Researcher: What surface does this minibinder cover on its target, the Dyella general stress protein with an FMN-binding split barrel domain?

Target sequence: MTPHQYLEQARAIVANCELCFVLTPNDGEVNARVVQHLKVDDDLSVQFMTSRKTRKIRELTRAGSLSLTFLDEPGRSYVTLGGDAMVSDDPAVKEALWRETLRLWFPEGPHHPDVVAVTCRPRWIELWSLRRGIAPEPKGLNSIRLVQGSHGWETTVTSPPDAGEVHLLEPADVAETPSD

Starting binder: GRTERLSWAEFKAEFEAIRKRFENGEITEAELIALVHQLVVDFVETNNGDENMYDYMLDTNIVAVEKIIKAKQ

The predicted pose of the binder on its target:
């Protein structure tokens, strides 16, 4: 499968999702929360709207970046992506994303000064799918990774870092407490 | 506002009552959105919820309301 074909598969997986987790860097850790994504472009740039007063806005603004993860459980599929964060309070940008159900979050409407649009422009995309046969060796243990290179998207296969030997617990390793 | 803790069971019951009023034509789309907004705020505030609880409750209930509106069309 070419990088462009993988990108199309990732878009199809994301199109099956109504919600995503937005992940923001925070001092070497990651914070996450549920967000309704509003627009997904052909290059998998993702847009949503939120309040500028939230922790997520402070964190992604400070980092200049965010990640999103999408679970398509019926499809046994997921997409995770990350890249550059862009925050806009431009009225035209907010109007283009607006739908009236968002008054549930923003009862004053799209032009309230707290309302901002966030765009994630991905530098990397990871996907895995049993339904779509995107479960590379060994037997689906790795996802497919797309990375923006100088000549467009490039495909790699994710591997765990070399973390040394895995220690498995045996039943005898779980000893009873000694008596006093 | 509401001062007593709103349980999840009470939230669901009030949400269902709002949904039925909309489906029966007793309230408009705008009224459905406004009532669910207030119910979510009451639930989060009376449970001393944090920003993550607001994010979860607001966005999941937007999706739920969108489905209710679409199903009536």
């Amino acid at each position: 499968m070419t990088p462009h074909q993988y990108l199309e598969q990732a878009r199809a997986i994301v199109a099956n999702c109504e919600l995503c987790f937005v992940l923001t860097p925070n001092d070497g850790e990651v914070n996450a929360r549920v967000v309704q994504h509003l627009k997904v472009d052909d290059d998998l740039s993702v847009q949503f709207m939120t309040s500028r007063k939230t922790r997520k806005i402070r964190e992604l603004t400070r980092a200049g970046s965010l990640s999103l993860t999408f679970l398509d459980e019926p499809g046994r599929s997921y997409v995770t992506l990350g890249g550059d964060a862009m925050v806009s309070d431009d009225p035209a940008v907010k109007e283009a994303l607006w739908r009236e159900t968002l008054r549930l979050w923003f009862p004053e409407g799209p032009h309230h000064p707290d309302v901002v649009a966030v765009t994630c422009r991905p530098r990397w995309i990871e996907l895995w799918s049993l339904r779509r046969g995107i479960a590379p060796e060994p037997k689906g243990l790795n996802s497919i990774r797309l990375v923006q290179g100088s000549h467009g998207w490039e495909t790699t296969v994710t591997s765990p870092p070399d973390a040394g030997e895995v220690h498995l617990l045996e039943p005898a390793d779980v000893a009873e407490t000694p008596s006093d | 506002g509401r001062t007593e803790r709103l349980s999840w069971a009470e939230f669901k019951a009030e949400f269902e009552a709002i949904r039925k009023r909309f489906e029966n034509g007793e309230i408009t789309e705008a009224e459905l959105i406004a009532l669910v907004h207030q119910l979510v705020v009451d639930f989060v505030e009376t449970n001393n919820g944090d920003e993550n609880m607001y994010d979860y409750m607001l966005d999941t209930n937007i999706v739920a309301v969108e489905k209710i509106i679409k199903a009536k069309q």

Modeller: The binder's second and third helices cover a target strand around V34, a helix carrying L104 and W105, and neighbouring loops. Every structure and binding outcome here is computed, not measured.

Researcher: The first trial changes binder D to W's smaller aromatic cousin, Y, at position 59, in helix 3. D59 touches target V35 and hydrogen-bonds to Q36's backbone. Is the predicted effect on affinity positive, negative or null?

Modeller: Positive, so this becomes the parent sequence, the base for further mutations. Y59 contacts target V34, V35, Q36 and W105 and bonds to M49's backbone. This largely nonpolar patch probably prefers an uncharged residue.

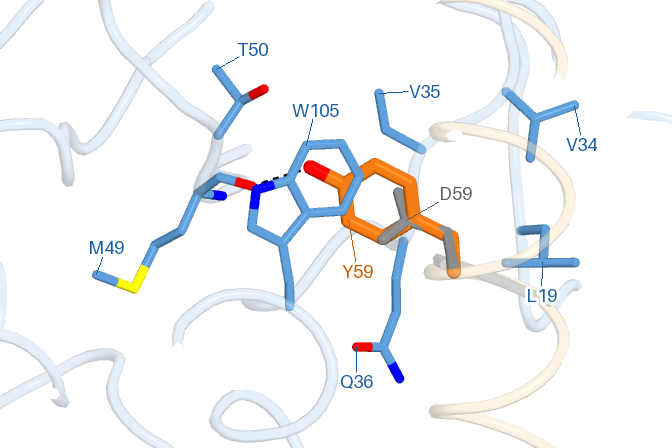
D to Y at position 59 near target V35, M49 and W105, with the old side chain gray, the new orange and target residues blue. Throughout, dashed lines are the polar contacts of just the one model drawn; the description keeps to bonds found in a majority of the models.

Researcher: Would Y to K at position 59, replacing that ring against target V35 and W105, make predicted binding worse or better?

Modeller: Far worse, so Y59 stays. No reliable bound arrangement emerges, perhaps because burying a charge here is costly.

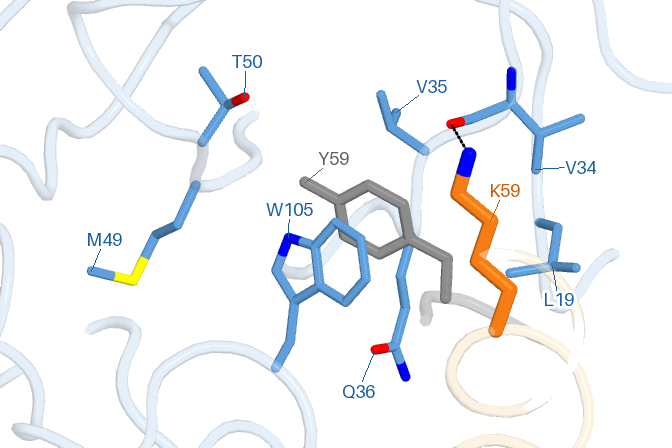
Y to K at position 59, near target V35 and W105.

Researcher: Binder H37, in helix 2, touches target L104 and P107 and bonds to L104's backbone. Is the binder improved by H to R at position 37?

Modeller: It appears so in the prediction, and R37 joins the parent sequence. It adds a hydrogen bond to target W105's backbone, probably through arginine's longer reach and multiple donors.

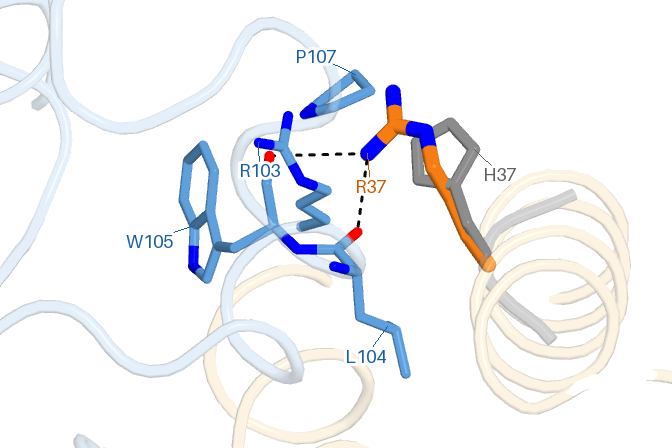
H to R at position 37, near target L104, W105 and P107.

Researcher: Binder E66, in helix 3, hydrogen-bonds to target Q36 and T101 and forms a salt bridge with R99. With E to N at position 66, is modelled binding stronger or weaker?

Modeller: Weaker. N66 only grazes T101, apparently too short for those bonds and lacking the charge to pair with R99.

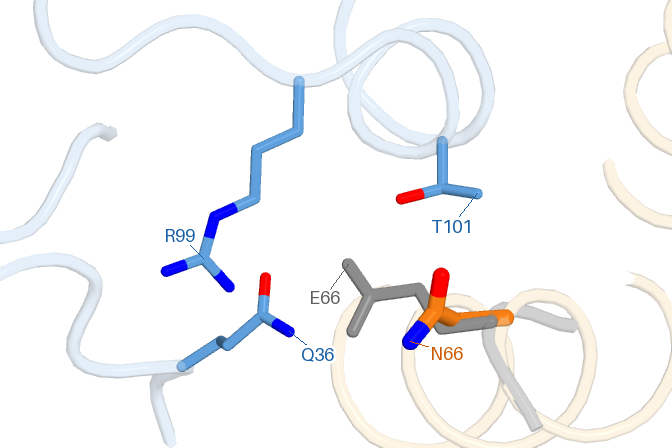
E to N at position 66, near target Q36, R99 and T101.

Researcher: Binder I62, in helix 3, nestles against target T101, L102, L104 and W105. How does I to R at position 62 change binding?

Modeller: It sharply erodes predicted binding. R62 bonds to target Q36 and T101 but leaves L104 and W105. Lost nonpolar contact and repulsion from nearby target R99 likely outweigh the new bonds.

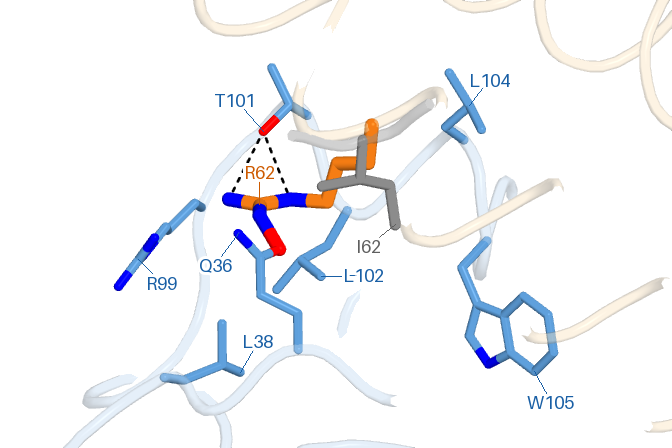
I to R at position 62, near target R99, L104 and W105.

Researcher: Binder E51, in helix 3, touches target T54 and R55 and bonds to R55's backbone. Does E to D at position 51 render the binder less effective?

Modeller: Yes, it is predicted to be less effective. D51 keeps the bond and the T54 contact but no longer rests against R55, suggesting that length matters.

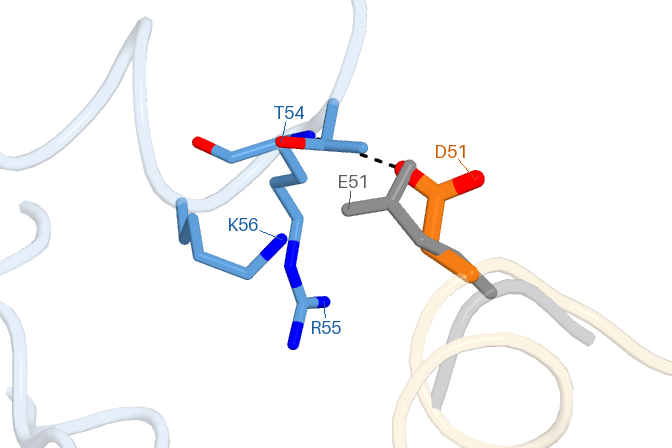
E to D at position 51, near target T54 and R55.

Researcher: For E to Q at position 51, at the same target T54 and R55 contacts, is the computed effect positive, negative or null?

Modeller: Negative. Q51 also keeps the bond while losing the R55 packing, and binder N52 loses a bond to target A32's backbone. With length preserved, charge probably matters too.

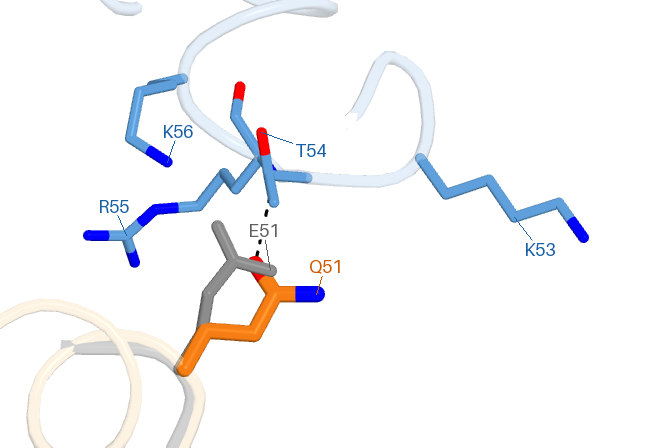
E to Q at position 51, near target T54, R55 and K56.

Researcher: One trial combines D to E at position 55, V to G at 63 and E to L at 66, all in helix 3. D55 touches target R33 and pairs with K56, V63 touches target E18, L19 and Q36, and E66 holds target Q36, R99 and T101. Would binding be worse or better?

Modeller: Far worse by prediction, with no dependable placement of the binder. Glycine may loosen the helix and leucine cannot form a salt bridge, but no single mutation can be blamed.

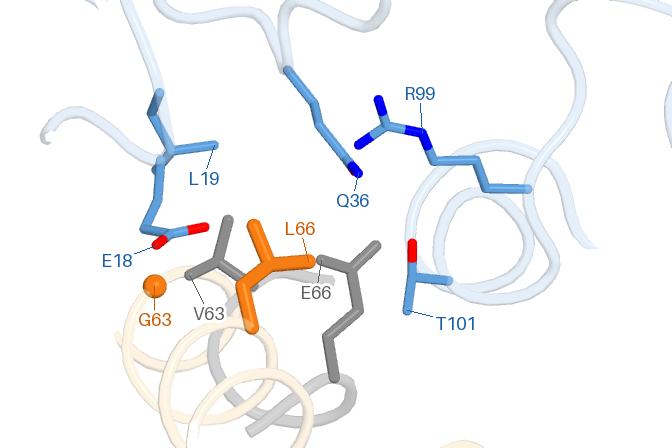
E to L at position 66 and V to G at 63, near target L19, Q36 and R99.

Researcher: Binder R37 bonds to the backbone of target L104 and W105 and touches P107. Is the binder improved by R to Y at position 37?

Modeller: It appears not; predicted binding worsens greatly. Y37 touches L104 and P107 but makes neither bond, the likely cost. Binder L58 also loses contact with L104.

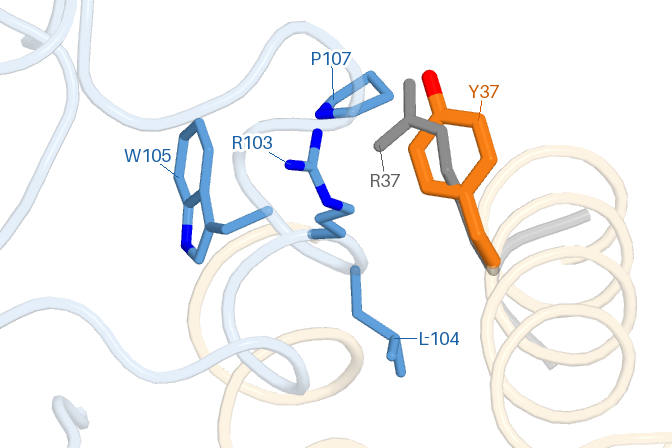
R to Y at position 37, near target L104, W105 and P107.

Researcher: With R to I at position 37, replacing that same backbone-bonding arginine, is binding expected to be stronger or weaker?

Modeller: Much weaker. I37 lies against target R103 and L104, but its side chain cannot donate hydrogen bonds, which probably explains the drop. Binder I33 also loses target T101.

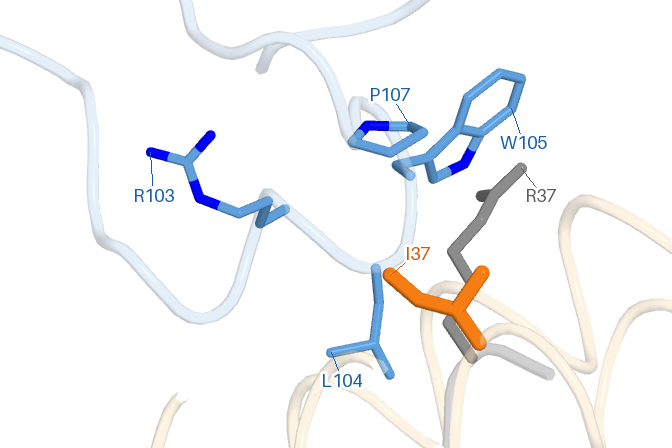
R to I at position 37, near target R103 and L104.

Researcher: How does I to F at position 62 change binding, given isoleucine's contacts with target T101, L102, L104 and W105?

Modeller: It erodes modelled binding severely. F62 trades L104 and W105 for target Q36, and binder R37 loses its W105 bond. Like arginine, phenylalanine seems too large here.

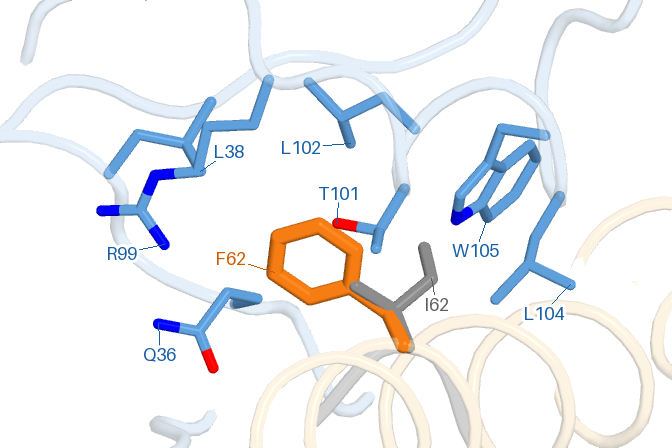
I to F at position 62, near target Q36, L104 and W105.

Researcher: Does R to Q at position 37, where arginine bonds to target L104 and W105, render the binder less effective?

Modeller: Yes, far less in the prediction, so R37 stays. Q37 merely touches L104, and binder L58 loses that residue. Polarity without arginine's reach seems insufficient.

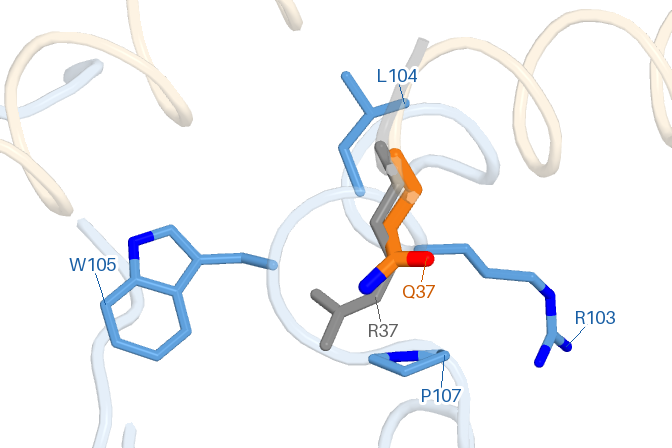
R to Q at position 37, near target L104 and W105.

Researcher: Another trial combines G to S at position 1, L to F at 58 and Y to A at 59. G1, in a loop, has no consistent target contact. L58, in helix 3, touches target L104 and W105, while Y59 covers target V34 to Q36 and W105 and bonds to M49 and T50. Is the predicted effect positive, negative or null?

Modeller: Positive, and all three enter the parent sequence. S1 remains unengaged, F58 touches L104 and W105, and A59 keeps only V35. Binder Y56 regains target V34, while binder T60 and I62 lose target L19 and W105 respectively. A larger residue at 58 may complement a small, uncharged neighbour, but the contributions cannot be separated.

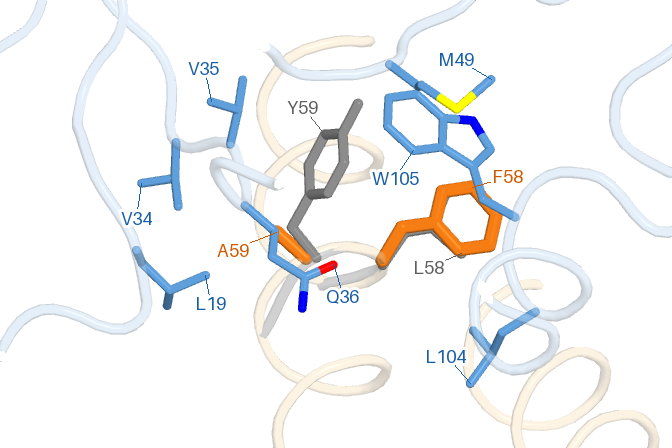
Y to A at position 59 and L to F at 58, near target V35, L104 and W105.

Researcher: Consider V to T at position 36, E to M at 51 and V to A at 63. V36, in helix 2, touches target L104, E51 holds target T54 and R55, and V63 meets target E18, L19 and Q36. Would predicted binding be worse or better?

Modeller: Far worse. T36 keeps L104, M51 just brushes T54, and A63 keeps only L19. Binder V65 also loses L104. Several losses may add up, though none is isolated.

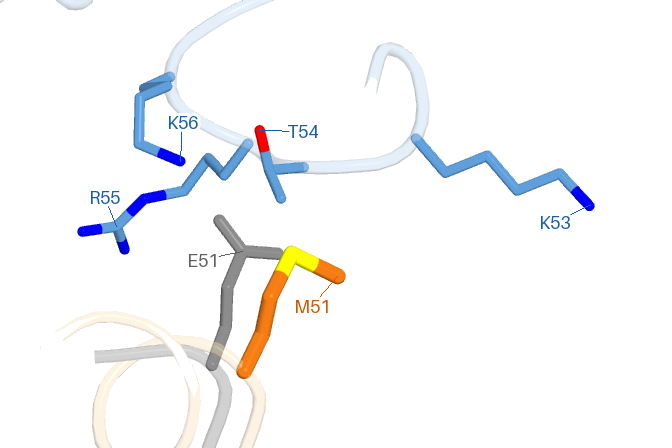
E to M at position 51, near target T54 and R55.

Researcher: Is the binder improved by E to N at position 51, where glutamate bonds to target R55's backbone?

Modeller: It appears not; computed binding worsens. N51 hardly reaches R55, consistent with a need for both length and negative charge.

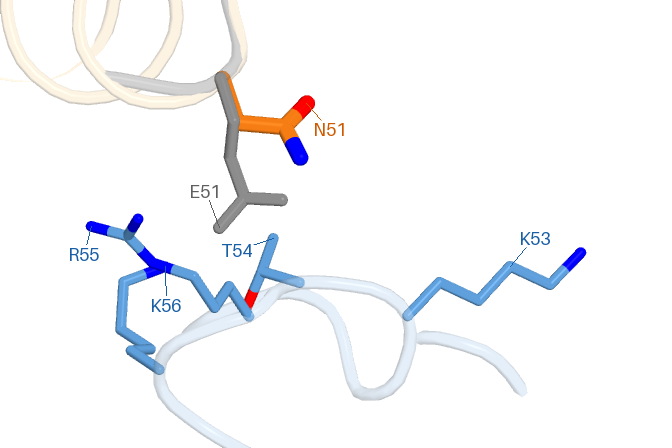
E to N at position 51, near target T54 and R55.

Researcher: Binder N52, in helix 3, lightly contacts target A32, R33 and R55. With N to D at position 52, is predicted binding stronger or weaker?

Modeller: Neither; about equal, so N52 stays. D52 gains a salt bridge with R55, and the contacts do not explain why this brings no benefit.

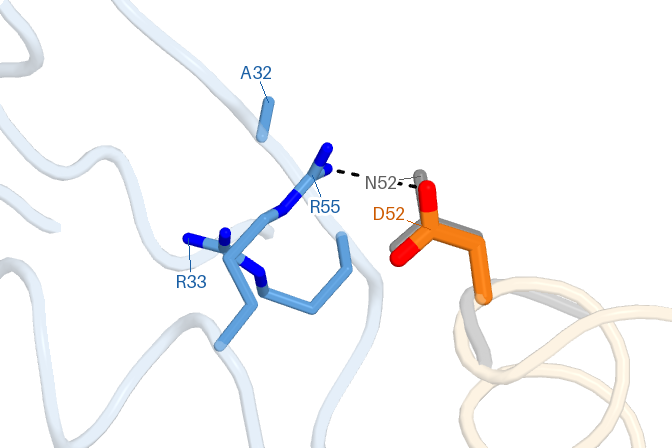
N to D at position 52, near target A32, R33 and R55.

Researcher: Binder F58 rests on target L104 and W105. How does F to E at position 58 change binding?

Modeller: It greatly erodes predicted binding. E58 touches the same residues, probably at the cost of shielding its charge from water, and binder V65 loses L104.

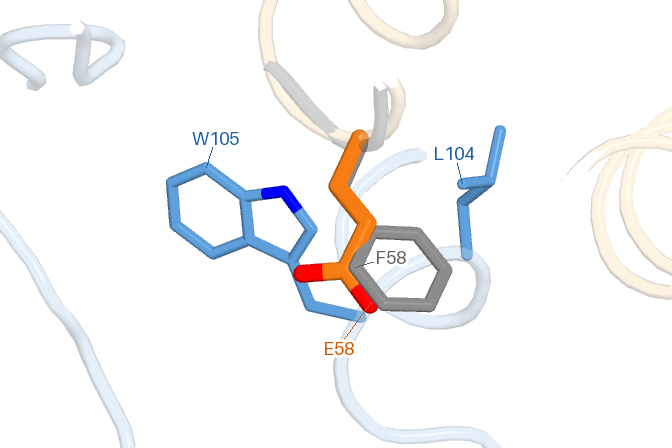
F to E at position 58, near target L104 and W105.

Researcher: Which design is best overall?

Modeller: The one carrying S1, R37, F58 and A59, which has a confidently modelled interface and is predicted to bind far better than the start.

Final binder: SRTERLSWAEFKAEFEAIRKRFENGEITEAELIALVRQLVVDFVETNNGDENMYDYMFATNIVAVEKIIKAKQ

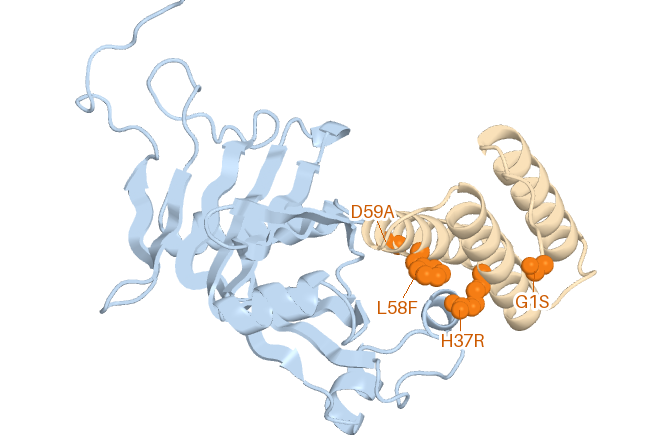
The final complex, with the target pale blue, the binder pale orange and side chains that differ from the start as orange spheres.

Researcher: What does this target want from a binder?

Modeller: The predictions favor nonpolar cover around target L104 and W105, supplied by binder I33, V36, F58, I62 and V65, with arginine at 37 bonding to the backbone there. They favor an uncharged residue at 59, either tyrosine beside L58 or alanine beside F58.

Around that core, they favor glutamate at 51 for target R55 and at 66 for target Q36, R99 and T101. Binder D55 and K67 pair with target K56 and E18, and binder V63 covers target L19, though none of these three is tested alone. The predictions argue against negative charge at 58, either charge at 59, extra bulk at 62, shortening or neutralizing those glutamates, and giving up R37's backbone bonds.